Side-chain swaps in a nanobody against Synechococcus acylphosphatase

The target is acylphosphatase from Synechococcus sp.

Target sequence: MSRGKHKPTITTERWRFFVEGKVQGVGFRQGCCRRAMDLGLSGWVRNLPDGRVEVQAEGTPMALSELRLWCERGPADARVSQVRPSQLPITGADWFEIRS

Starting nanobody, numbered sequentially rather than by an antibody scheme: EVQLVESGGGVVQPGGSLRLSCAASGFTDTSGTMYWYRQAAGIERELIASIRGDGRGYYVDSVKGRFTISRDNSENTMYLQMNSLRAEDTGLYYCARRELDPSLIGTGSGTVDEYWGQGTLVTVSS

All structures and changes in binding below are computed predictions, not confirmed by measurement.

The first mutant carries T111→M in the binder's CDR3, and as a result predicted affinity holds. Threonine rests against target T9, and methionine does the same. The longer side chain finds no additional partner, which suggests that extra reach is of little use here. The starting nanobody remains the template, meaning the best design so far and the one each mutant is built on.

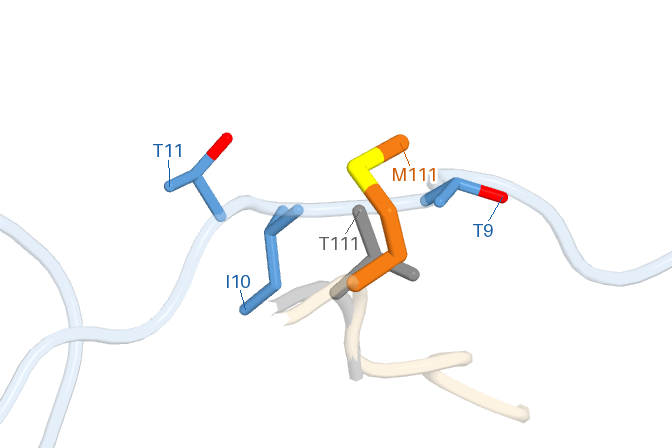
T111→M beside target T9, I10 and T11, with the old side chain in gray, the new one in orange and target residues in blue. Throughout, dashed lines are the polar contacts of just the one model drawn; the text goes by what most predictions agree on, which may be fewer bonds.

With G106→V in CDR3, the binder is predicted to rank far below the template. The glycine makes a backbone-to-backbone hydrogen bond with target I90. The mutant cannot be placed reliably on the target, so its contacts are unknown. A plausible reading is that branched valine either crowds this close approach or cannot adopt the backbone shape that glycine allows. G106 stays.

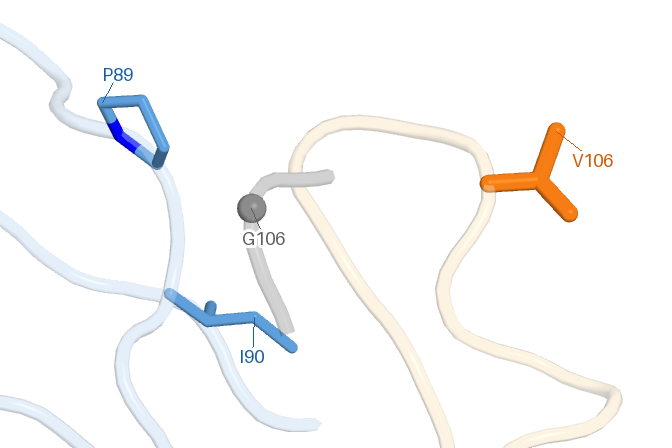
G106→V laid onto the template's pose, with target P89 and I90.

G32→Q in CDR1 has a neutral influence on modelled binding. Glycine only grazes target D94, and glutamine, despite its length and its ability to hydrogen bond, does no more. Elsewhere, binder V112 loses its packing against target I10 at no apparent cost. The swap is not kept.

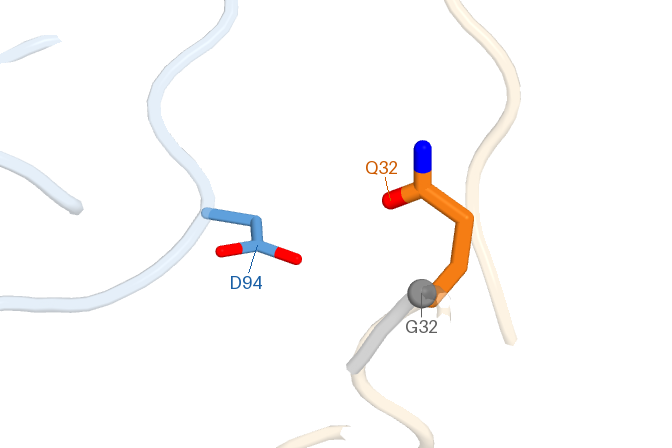
G32→Q next to target D94.

After S109→D in CDR3, expected affinity is about unchanged. Serine lies at the fringe of target T12, E13 and I90, while aspartate brings a negative charge close to the acidic E13. Like charges normally repel, but water may screen this pair enough to blunt the penalty. The template keeps its serine.

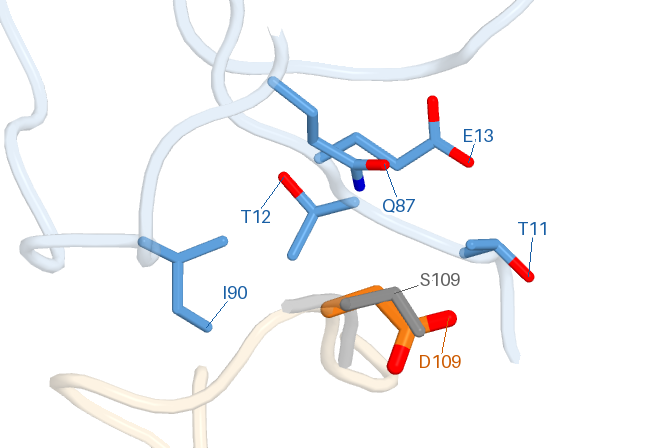
S109→D among target T11, T12, E13, Q87 and I90.

With G110→F in CDR3, the computed ranking falls far below that of the template. The backbone of G110 hydrogen bonds to the backbone of target T12, whereas the mutant yields no trustworthy bound structure. Where main chains run this close together, there is probably too little room for an aromatic ring. The swap is dropped.

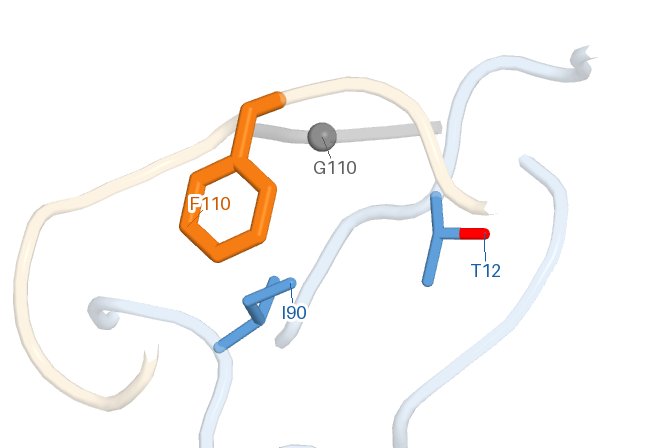
G110→F with target T12 and I90.

T107→W in CDR3 neither favors nor disfavors predicted binding. Both residues hydrogen bond through their backbone to the backbone of target I90, and the indole adds no contact. The position seems to work through its main chain and leave room for a bulky side chain. The template is unchanged.

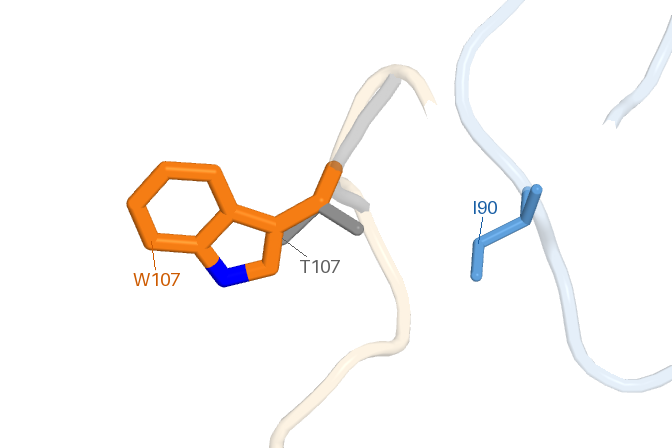
T107→W beside target I90.

As a result of E114→V in CDR3, predicted affinity increases. Glutamate only skims target H6, K7, P8 and I10. Valine packs against I10 and forms a main-chain hydrogen bond with the backbone of P8. Its branched, nonpolar side chain suits an isoleucine neighbor and favors an extended backbone, so it may help CDR3 pair further along this stretch of the target. This mutant becomes the template.

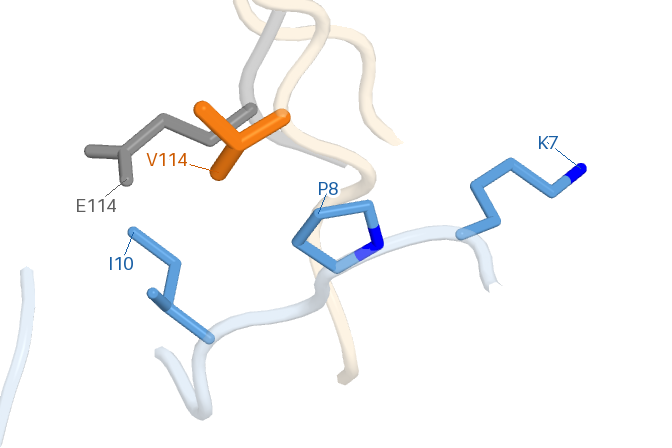
E114→V with target K7, P8 and I10.

With G32→K in CDR1, the binder is expected to rank above the new template. Glycine makes marginal contact with target D94, and lysine brushes both G92 and D94 without forming a salt bridge, so direct contacts do not explain the gain. Longer-range attraction to the acidic D94 is one possibility. That would fit the lack of benefit from uncharged glutamine, although it was tried on the earlier template. K32 is carried forward with V114.

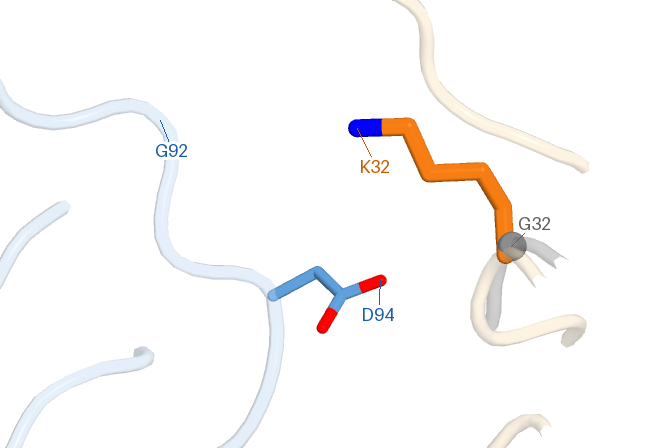
G32→K near target G92 and D94.

G110→A, within CDR3, favors modelled binding to the target. The backbone hydrogen bond to target T12 survives, and over in CDR2, binder Y58 gains packing against target R34. Alanine itself picks up no new contact. Its methyl group may restrain a flexible backbone while still fitting where phenylalanine apparently cannot. A110 joins K32 and V114 in the template.

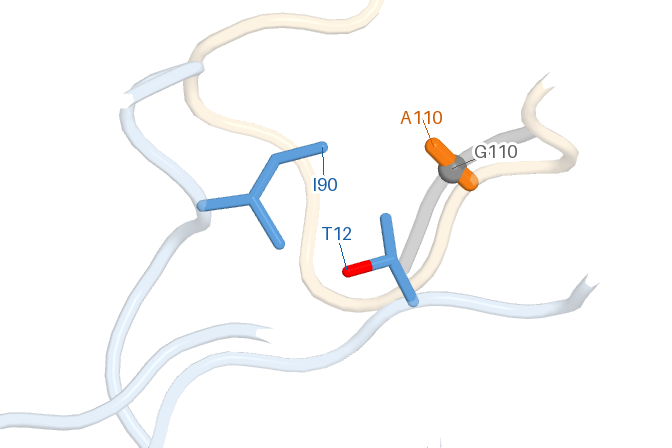
G110→A with target T12 and I90.

Following D113→Q in CDR3, computed affinity holds. Aspartate lies against target K7, while glutamine only brushes K7, P8 and T9. Giving up both that packing and a negative charge beside a lysine has little effect, so the contact probably contributes little. The template retains D113.

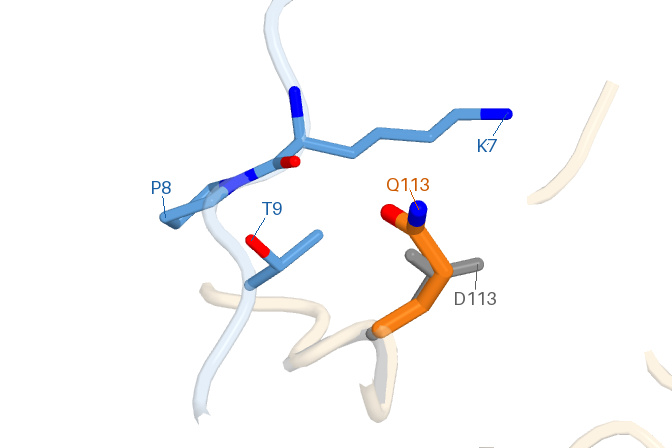
D113→Q alongside target K7, P8 and T9.

With V112→Y in CDR3, the binder is predicted to rank below the template. Valine bonds to the backbone of target I10 and packs against I10 and T12. Tyrosine keeps all of this and adds a hydrogen bond to target E58, while binder R98 gains packing on I10. The contacts alone therefore do not account for the decline. The ring may strain a site better sized for valine, or burying polar groups may cost more than the new bond returns. V112 stays.

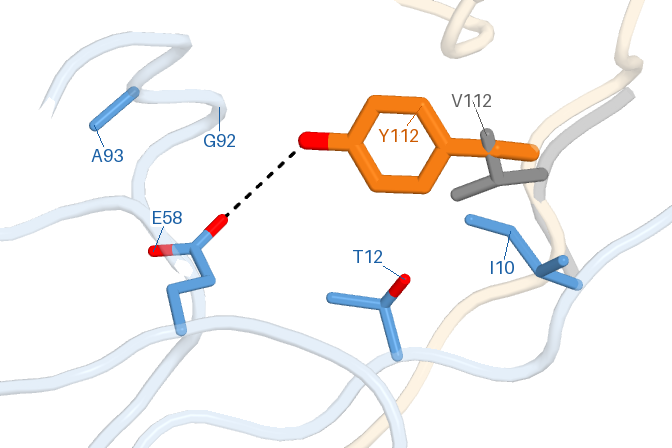
V112→Y among target I10, T12, E58, G92 and A93.

D113→R in CDR3 has a neutral influence on expected binding. Like glutamine, arginine trades the packing against target K7 for glancing contact with K7, P8 and T9. Even reversing the charge next to that lysine makes no clear difference, which strengthens the inference that this side chain matters little. The swap is not carried forward.

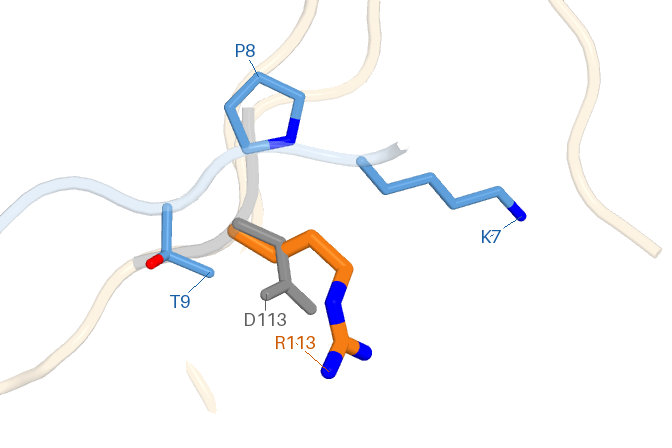
D113→R alongside target K7, P8 and T9.

As a result of V112→W in CDR3, predicted affinity decreases sharply. Tryptophan preserves the backbone bond to target I10 and the packing on I10 and T12, and it also reaches target G92. Meanwhile, binder S50 loses its packing against target W95. Taken with the tyrosine result, this suggests a size limit, with the larger ring perhaps nudging the nanobody out of its best fit. The template keeps valine.

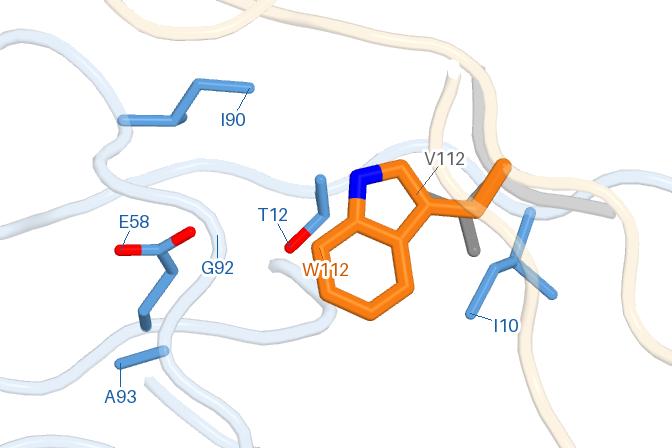
V112→W among target I10, T12, E58, I90, G92 and A93.

With I105→Y in CDR3, the modelled binder ranks alongside the template. Isoleucine sits against target T91, and tyrosine covers both T91 and G92. A salt bridge also appears between binder D113 and target K7. These additions bring no net benefit, possibly because they are exposed to solvent, and I105 remains.

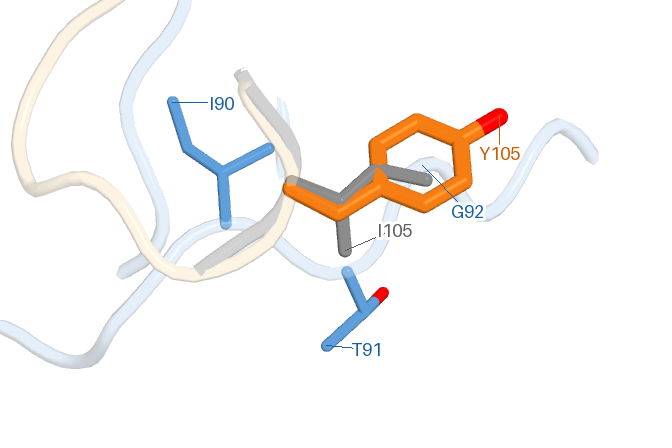
I105→Y with target I90, T91 and G92.

S50→T in CDR2 is neutral for predicted binding. Serine packs against target W95, and threonine, with its extra methyl group, touches target M37 as well. The salt bridge from binder D113 to target K7 appears here too, again without an improvement. The site seems to accept a slightly larger residue without rewarding it, and the template stays as it is.

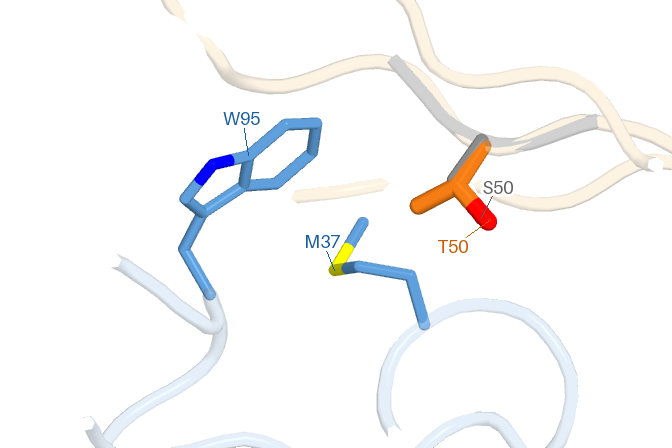
S50→T next to target M37 and W95.

After A110→N in CDR3, computed affinity decreases. The backbone bond to target T12 persists, but other contacts give way: binder G108 loses its hydrogen bond to target Q87, binder V112 its packing on target I10, and binder Y58 its packing on target R34. A salt bridge gained between binder D113 and target K7 does not compensate. Asparagine is probably too large or too polar for this spot and shifts the neighboring loop, in line with the poor showing of phenylalanine. A110 is retained.

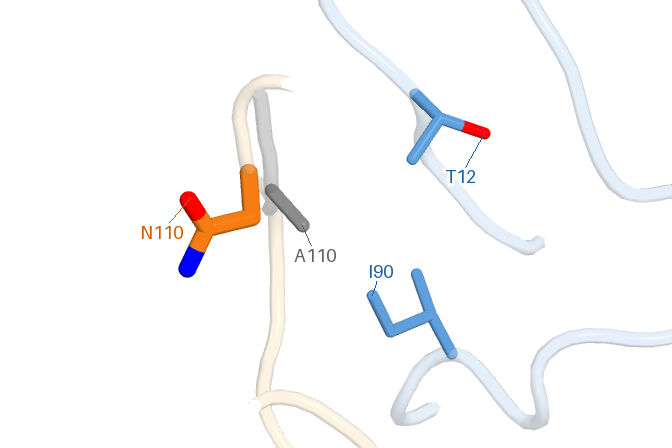
A110→N with target T12 and I90.

The best design overall is G32→K + G110→A + E114→V, which is predicted to bind far better than the starting nanobody and has a confidently modelled interface.

Final sequence: EVQLVESGGGVVQPGGSLRLSCAASGFTDTSKTMYWYRQAAGIERELIASIRGDGRGYYVDSVKGRFTISRDNSENTMYLQMNSLRAEDTGLYYCARRELDPSLIGTGSATVDVYWGQGTLVTVSS

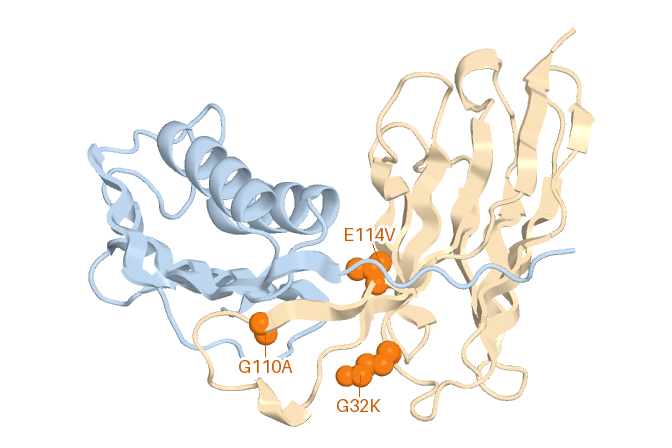
The whole final complex, with the target in pale blue, the binder in pale orange and the side chains from G32→K + G110→A + E114→V as orange spheres.

What the predictions favor against this target is a CDR3 that lies along it backbone to backbone. Binder G106 and T107 pair with target I90, while binder A110, V112 and V114 pair with target T12, I10 and P8, respectively. The preferred side chains at the sensitive positions are compact: glycine at 106, alanine at 110, and valine at 112 and 114, where both pack against target I10.

The other side of the modelled interface centers on target W95, which is contacted by binder T33, S50, R52, R56 and Y58. Around it, binder T33 hydrogen bonds to target D94, binder R52 forms a salt bridge with target E97, and binder Y58 lies against the target helix bearing R34, M37 and D38. Of these binder positions only 50 is varied, so the case for keeping the rest depends on their contacts alone. Nearby, lysine is favored at binder position 32, perhaps for its charge.

The predictions argue against valine at binder position 106, phenylalanine or asparagine at 110, and large aromatics at 112. Positions 50, 105, 107, 109, 111 and 113 tolerate the swaps tried but gain nothing from them. Added contacts alone are a poor guide here, and the safer choice appears to be a side chain that fits without disturbing the backbone pairing.